# Reshaping a nanobody against a GCN5-like acetyltransferase

The target, a putative GCN5-like N-acetyltransferase from Peptoclostridium: MLSKGEKTLIRRMEREDVDAMVTWPPYEDPLLKDYSFPQFTHGERDVWYGIKNSGLKKCFTVLTISGEVIGYISLRNVNIFSKKAEMGIVFSPKYVDAGYGRDAIKAFLDYYFNGMKYKKLVLRVAAFNRRAYRCYLACGFKYVDKSYMKVNIKKSDIPKDEEFKREKVFIKRGDKIKALFYRMEIST

The starting nanobody: QVKLQQSGGGLVQPGGSLRLSCAASESISSNDYFGWYRQAPGNQRELVATITSFGSANYADSVKGRFTISRDNAKNTVYLQMNNLEPGDTAVYYCNLYKETHFDGIYAYWGQGTQVTVSS

Co-folded model of the target and the binder:
Amino acid sequence: MLSKGEKTLIRRMEREDVDAMVTWPPYEDPLLKDYSFPQFTHGERDVWYGIKNSGLKKCFTVLTISGEVIGYISLRNVNIFSKKAEMGIVFSPKYVDAGYGRDAIKAFLDYYFNGMKYKKLVLRVAAFNRRAYRCYLACGFKYVDKSYMKVNIKKSDIPKDEEFKREKVFIKRGDKIKALFYRMEIST
Amino acid sequence: QVKLQQSGGGLVQPGGSLRLSCAASESISSNDYFGWYRQAPGNQRELVATITSFGSANYADSVKGRFTISRDNAKNTVYLQMNNLEPGDTAVYYCNLYKETHFDGIYAYWGQGTQVTVSS
């Protein structure tokens, strides 16, 4: 075990954890469907695990205290000289609103800065994912900049939300939908 | 959206050879994986072969030594060379592409399918 929070445990990901992740229910919100873990065949699970753990990339499993696999944290764009990396994080929909995300991120940051002795951690978050953005702020991440990125979201699934319109969270150019993403970072 | 356009396939006698092609509409990155899958009537889709952008390949046991996956990065195209074909290789063959996203997801994109029929 690499780190422990109040509700969560963090360890290096094992291939068998992917077998647990394929059992997660999908996100019901069409804006969040890309965070749903796919129902991979065993061969596809091997491919996914290999992709996420190739080269300098590393993945970590998030578990409940009772040992249930509830999420993962990935590191990519790892720079061993500047001690910087980019974080991804995904949770089962069953655990998104009960403080598990914040607890896991804080536990991981302790390991990342104090165990790995890295200096900066970067992430990107979609502006439409407001809970995640607020969660990262609460964990000490700071806003850096923003950009628009292509998303696989249907025009009909874009909410008629006045704040989304005012902030231009979604833009359309021809047949393509782009969404606003924030880049955030935390340093020692 | 990435589009995958397949070509090749057809009817061949046992022991024959075919080459399947699958072209991606967008450039592929160092984190992207191509795969070939097949589905016979009444069966689940099964993995046949995968290849990383670095050229590292894996094969199902049933095709090892007979099939070769390869890629041409300049053309954003993956190939499946099928040699010593057997009637059990008869299926619709699908290419797919796994792409990492900026929000840590992995999208799977599928080609339209190509029929391969091996019969005497």

The site combined a helical face (Glu44, Val47, Trp48, Ile51, Lys52), a helical patch at Asp34 and Tyr35, and strands bearing Tyr72, Val90, Met149 and Phe181. The nanobody met it mainly through its CDR3 loop. Numbering runs sequentially along each chain, without an antibody scheme, and every replacement was in the nanobody.

All structures and outcomes were computed, not measured, with each change judged by how a structure prediction model rated the interface. Each design was built on the current lead and compared with it.

## CDR3 along the target's strands

The first design was Tyr33→Thr/His102→Pro. Tyr33, in CDR1, had rested on the target's Ile51, and His102 on its Met149. Our model estimated that the pair boosted binding, and it became the current lead. Thr33 kept the Ile51 contact, while Pro102 reached Phe181 as well as Met149. Proline may have suited this nonpolar patch and stiffened the loop, though either replacement could have been responsible.

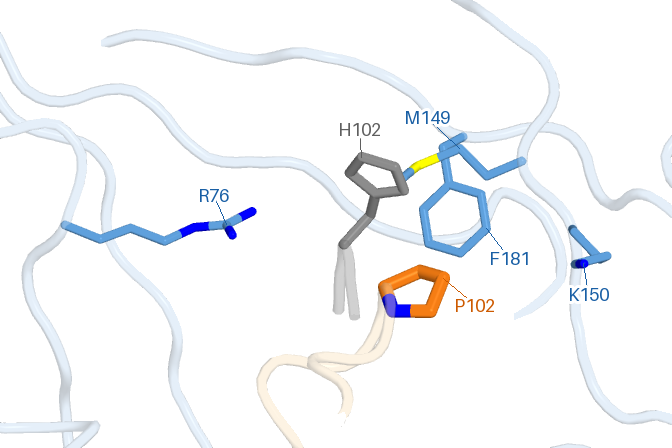
His102→Pro beside the target's Met149 and Phe181, with the old side chain gray, the new one orange and target residues blue. Throughout, dashed lines are the polar contacts of just the one model drawn; the description keeps to bonds found in a majority of the models.

Next came Asp104→Gly. The aspartate had formed a salt bridge with the target's Lys52, hydrogen-bonded to Tyr72 and Ser74, and lain against Gly88. What this did, in the prediction, was boost binding greatly, so it was carried forward. Gly104 kept only the backbone hydrogen bonds to Lys52 and Tyr72, and the nanobody's Arg45 gained a salt bridge to the target's Glu44. Burying a carboxylate may have cost more than its bonds repaid, or glycine may have let the loop turn more easily.

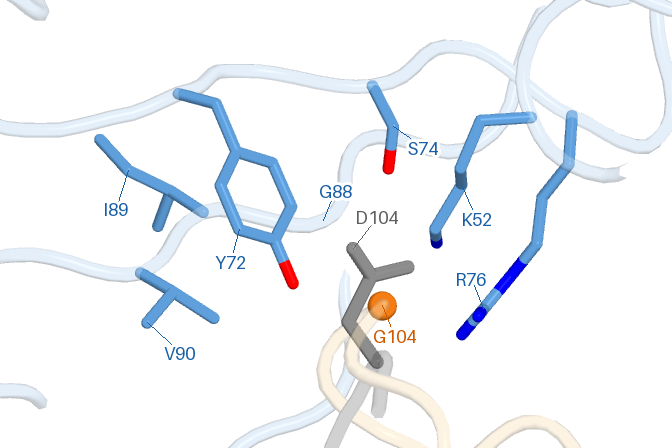
Asp104→Gly among the target's Lys52, Tyr72, Ser74 and Gly88.

## Around the target's Trp48, Ile51 and Lys52

Ile106→Tyr changed a residue nestled against the target's Trp48, Ile51 and Lys52. The model flagged a large affinity loss. Tyr106 no longer touched Lys52, and the target's Glu44 lost its bonds to the nanobody's Arg45 and Tyr98. The ring was probably too bulky to sit there without shifting the binder.

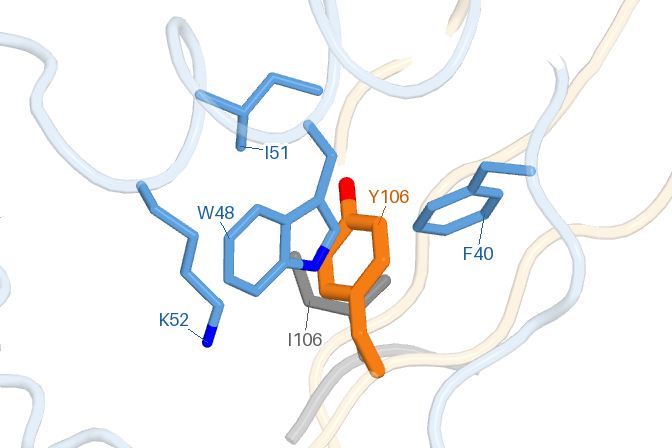
Ile106→Tyr against the target's Trp48, Ile51 and Lys52.

Gly105→Leu/Ile106→Trp altered that same isoleucine and its neighbor, which had only grazed the target's Lys52, Tyr72 and Val90. Predicted affinity weakened sharply. Leu105 found the target's Asp34 and Tyr35, but Trp106 held only Trp48, and the bonds to Glu44 broke again. This fitted a size limit at 106, although leucine may have shared the blame.

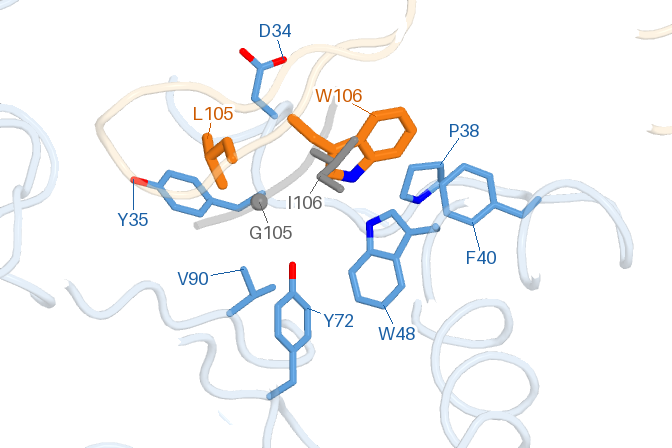
Gly105→Leu/Ile106→Trp near the target's Asp34, Tyr35 and Trp48.

Ile106→Leu/Tyr109→Trp changed the isoleucine along with a tyrosine that just brushed the target's Asn152. The model said this weakened the interface. Leu106 kept isoleucine's partners, Trp109 made no lasting contact, and the nanobody's Tyr98 lost its hold on the target's Glu44 and Trp48. Neither new side chain's contacts clearly explained the decline.

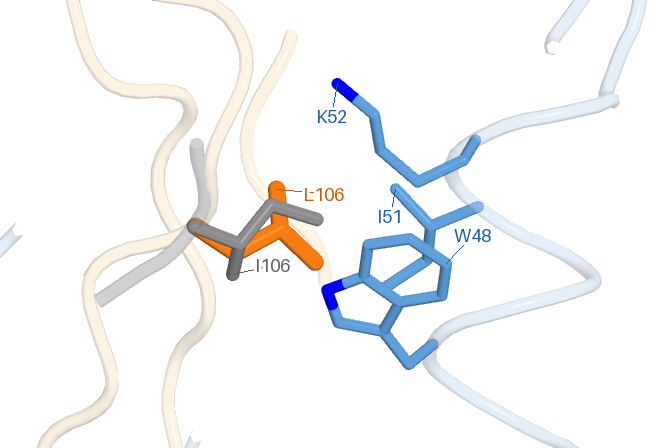
Ile106→Leu beside the target's Trp48, Ile51 and Lys52.

## Across the CDR3 footprint

Tyr98→Trp/Pro102→Ile/Phe103→Tyr/Tyr107→Arg spanned the loop. Tyr98 had covered the target's Phe40, Val47, Trp48 and Ile51 and hydrogen-bonded to the Glu44 backbone. Pro102 had lain on the target's Met149 and Phe181, Phe103 on Asp34, Tyr35 and Val90, and Tyr107 on Asp34 and Asn152.

Our model estimated that the set diminished binding. Ile102 added the target's Arg124, and Tyr103 and Arg107 made polar bonds to Asp34, but Trp98 lost Trp48 and the Glu44 hydrogen bond. The new bonds perhaps could not offset a poorer fit on the helix.

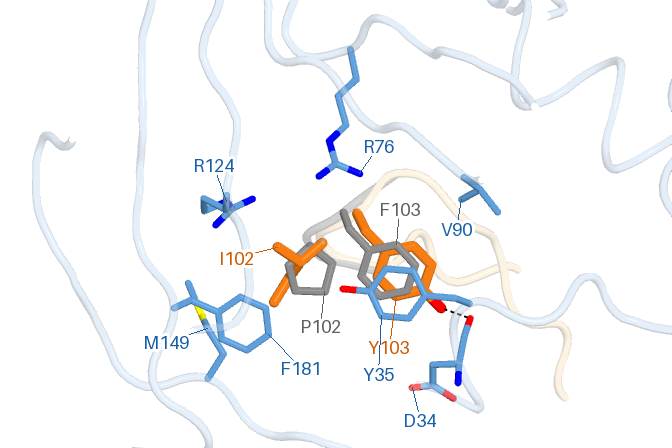
Pro102→Ile and Phe103→Tyr near the target's Asp34, Tyr35, Met149 and Phe181.

Glu100→Tyr replaced a residue salt-bridged to the target's Lys52 and Lys57. The predicted effect was a steep drop in binding. The model could not place this design with confidence, so there were no reliable contacts to read. Losing the charge pairing, adding bulk or both may have unsettled the loop.

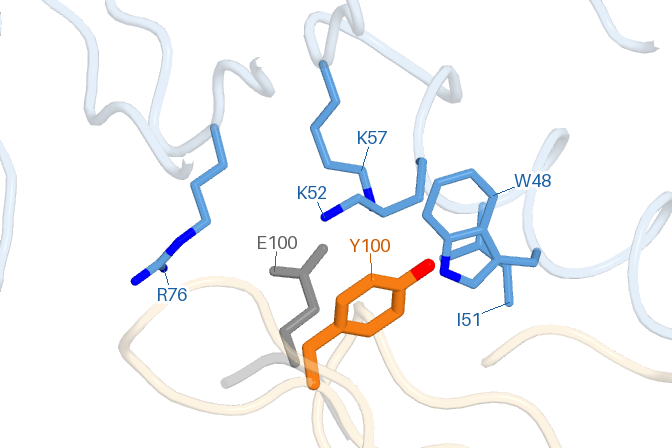
Glu100→Tyr near the target's Lys52 and Lys57.

Tyr98→His/Pro102→Thr/Ile106→Leu/Tyr107→Arg revisited positions facing the target's Trp48 helix, Met149 and Asp34. The model flagged a loss of affinity. Thr102 and Leu106 preserved their predecessors' packing, and Arg107 paired with Asp34, but His98 touched only Ile51. The shrunken coverage at 98 was a plausible cause, though it was not tested alone.

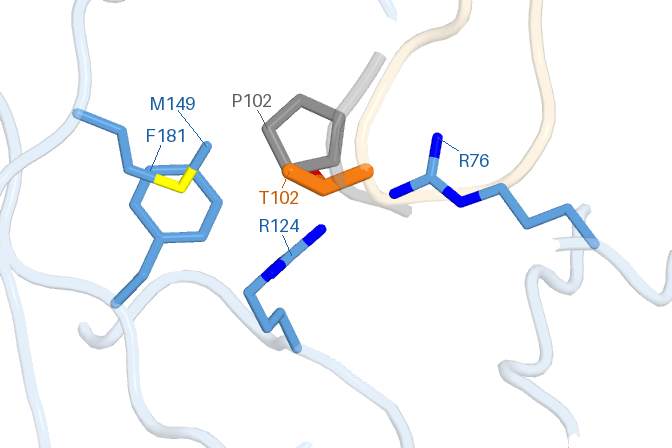
Pro102→Thr beside the target's Met149 and Phe181.

Tyr109→Ser removed the ring that skimmed the target's Asn152. Affinity was predicted to stay about the same, and the current lead stood. Ser109 had no steady partner, suggesting that this position contributed little.

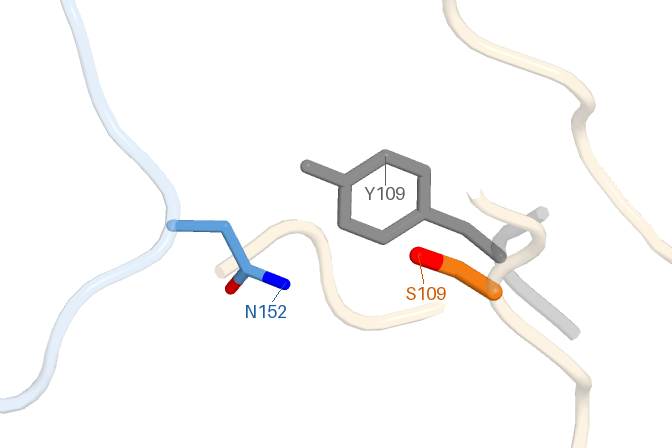
Tyr109→Ser near the target's Asn152.

Tyr98→Arg/Pro102→Tyr changed the tyrosine spread over the target's helix and the proline on its Met149 and Phe181. The model said the interface became much weaker. Arg98 retained only Val47 and Ile51, while Tyr102 traded Phe181 for Arg124. A charged side chain probably suited the greasy helix poorly, and the ring at 102 may have been too large.

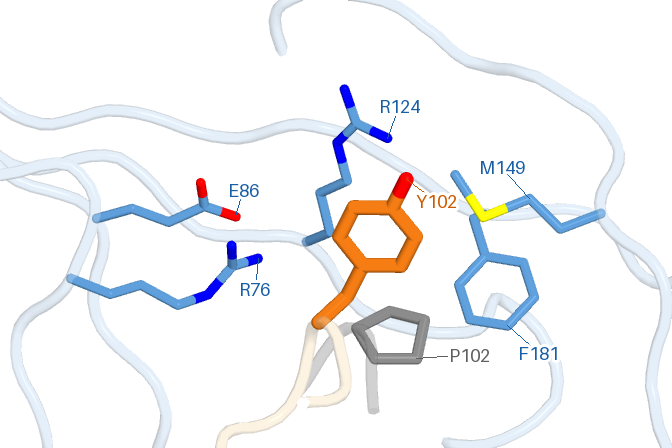
Pro102→Tyr among the target's Arg124, Met149 and Phe181.

Tyr98→Leu/Phe103→Met replaced the aromatic residues on the target's helical face and its Asp34 and Tyr35 patch. Our model estimated that binding fell substantially. Leu98 reached only Phe40, Met103 touched Tyr35 and Phe181, and the nanobody's Ile106 slipped off the target's Ile51 and Lys52. Being hydrophobic was apparently not enough, and ring shape may have mattered at either position.

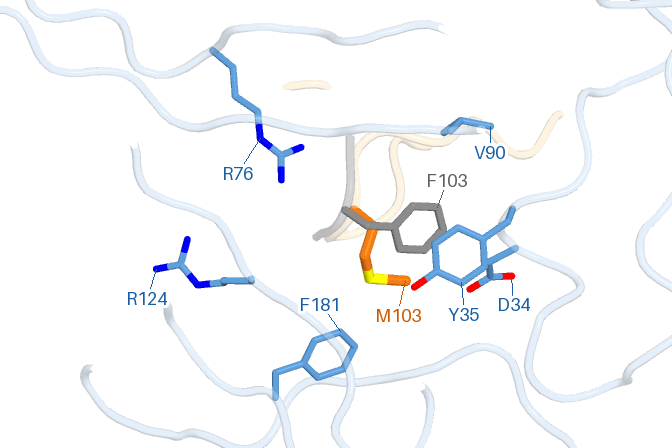
Phe103→Met near the target's Asp34, Tyr35 and Phe181.

## Between the target's Asp34 and its lysines

In Lys99→Arg/Gly105→Thr, the lysine had lacked a steady partner, and the glycine had sat at the fringe of the target's Lys52, Tyr72 and Val90. What the pair did, by the model's estimate, was boost binding, making it the current lead. Arg99 stayed unengaged, but Thr105 settled on the target's Tyr35 and the nanobody's Phe103 regained Phe181. Threonine may have filled a small gap, though an indirect effect of arginine remained possible.

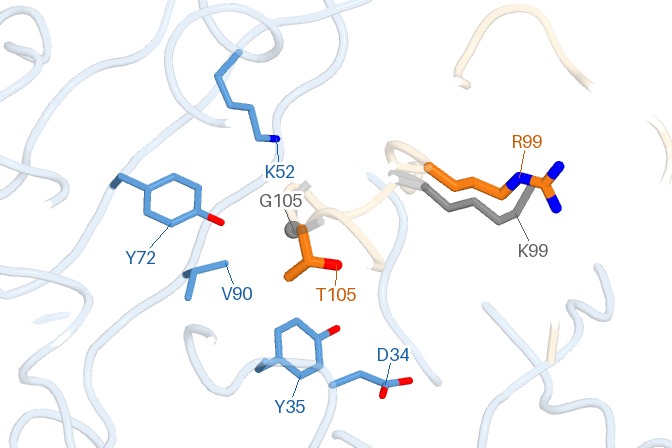
Lys99→Arg/Gly105→Thr with the target's Asp34, Tyr35 and Tyr72.

Thr105→Ser/Ile106→Leu altered that Tyr35 contact and the adjacent one with the target's Trp48, Ile51 and Lys52. The model flagged no real change in affinity, so the lead stayed. Ser105 hydrogen-bonded to the target's Asp34 backbone, and Leu106 packed as isoleucine had. Close relatives seemed tolerable here.

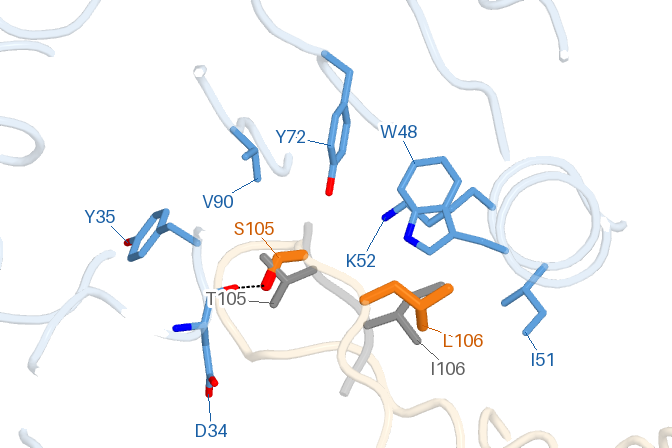
Thr105→Ser/Ile106→Leu between the target's Asp34 and Trp48.

Glu100→Ser again removed the acid paired with the target's Lys52 and Lys57. Predicted affinity weakened markedly. Ser100 only grazed the target's Arg76, and the nanobody's Tyr98 lost Trp48 and its bond to Glu44. With even a small substitute faring poorly, the salt bridges probably helped position this version of the loop.

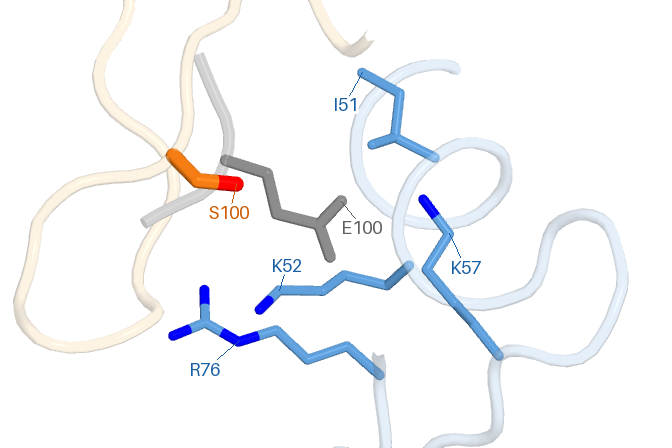
Glu100→Ser near the target's Lys52, Lys57 and Arg76.

Phe34→Leu/Phe54→Gly/Glu100→Ser/Tyr107→Lys combined that replacement with others. The nanobody's Phe34 (CDR1) and Phe54 (CDR2) had made no stable target contact, while Tyr107 had packed against and hydrogen-bonded to the target's Asp34. The model said the combination strengthened the interface, and it became the current lead.

Of the new residues, only Lys107 touched the target, and lightly, at Asp34 and Asn152. However, the nanobody's Thr101 and Phe103 gained the target's Asp34, and Pro102 gained Phe181. The loop may have reseated so that it no longer needed Glu100, but the contacts did not reveal which replacement allowed that.

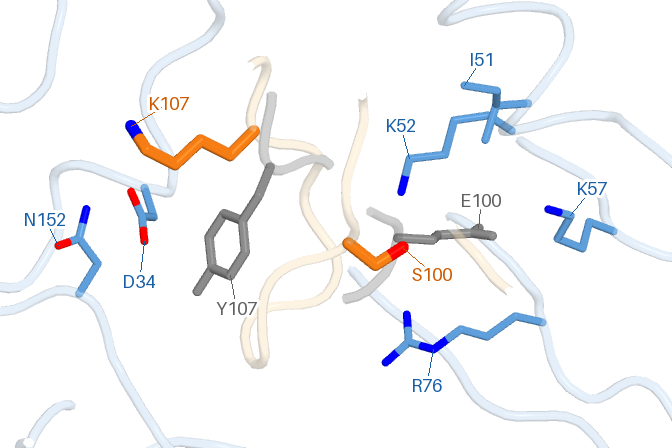
Glu100→Ser and Tyr107→Lys with the target's Asp34, Lys52, Lys57 and Asn152.

Thr101→Arg/Phe103→Met changed a threonine on the target's Asp34 and a ring surrounded by its Asp34, Tyr35, Phe128, Val151 and Phe181. Our model estimated that binding diminished greatly. Arg101 formed a salt bridge with Asp34, but Met103 kept only Tyr35 and Phe181. Methionine probably filled the pocket less well, though it was never tried alone.

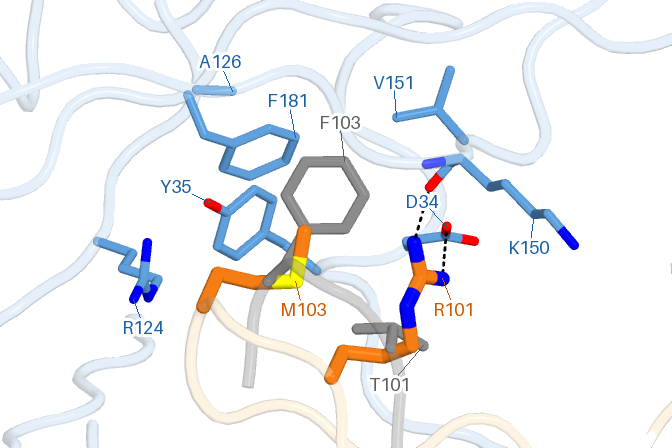
Thr101→Arg/Phe103→Met near the target's Asp34, Tyr35, Val151 and Phe181.

## What this target wants

The best design carried Tyr33→Thr/Phe34→Leu/Phe54→Gly/Lys99→Arg/Glu100→Ser/His102→Pro/Asp104→Gly/Gly105→Thr/Tyr107→Lys. Its interface was confidently modelled, and it was predicted to bind far better than the start.

Its sequence: QVKLQQSGGGLVQPGGSLRLSCAASESISSNDTLGWYRQAPGNQRELVATITSGGSANYADSVKGRFTISRDNAKNTVYLQMNNLEPGDTAVYYCNLYRSTPFGTIKAYWGQGTQVTVSS

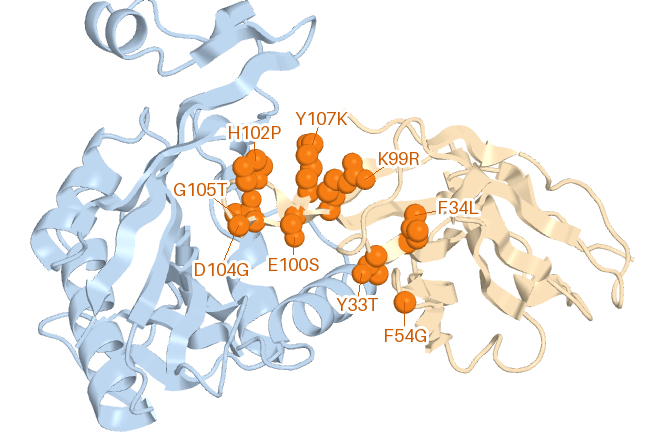
The final complex, with the target pale blue, the nanobody pale orange and side chains that differ from the start as orange spheres.

The predictions favored a binder anchored by Tyr98 across the target's Phe40, Val47, Trp48 and Ile51, and by Phe103 between its Tyr35 and Phe181. Every design replacing either fared worse, always with other changes alongside. Binder position 106 suited an aliphatic side chain, isoleucine or sometimes leucine, against the target's Trp48, Ile51 and Lys52. The framework's Tyr37, Arg45 and Trp110 added support at the target's Glu44.

Between those anchors, the predictions favored compact binder residues: proline at 102, threonine or serine at 105 and, most clearly, glycine at 104. They argued against aromatic bulk at 106, aspartate at 104 and removing Glu100 on its own. Extra salt bridges to the target's Asp34 never rescued a design that had lost packing at its anchors.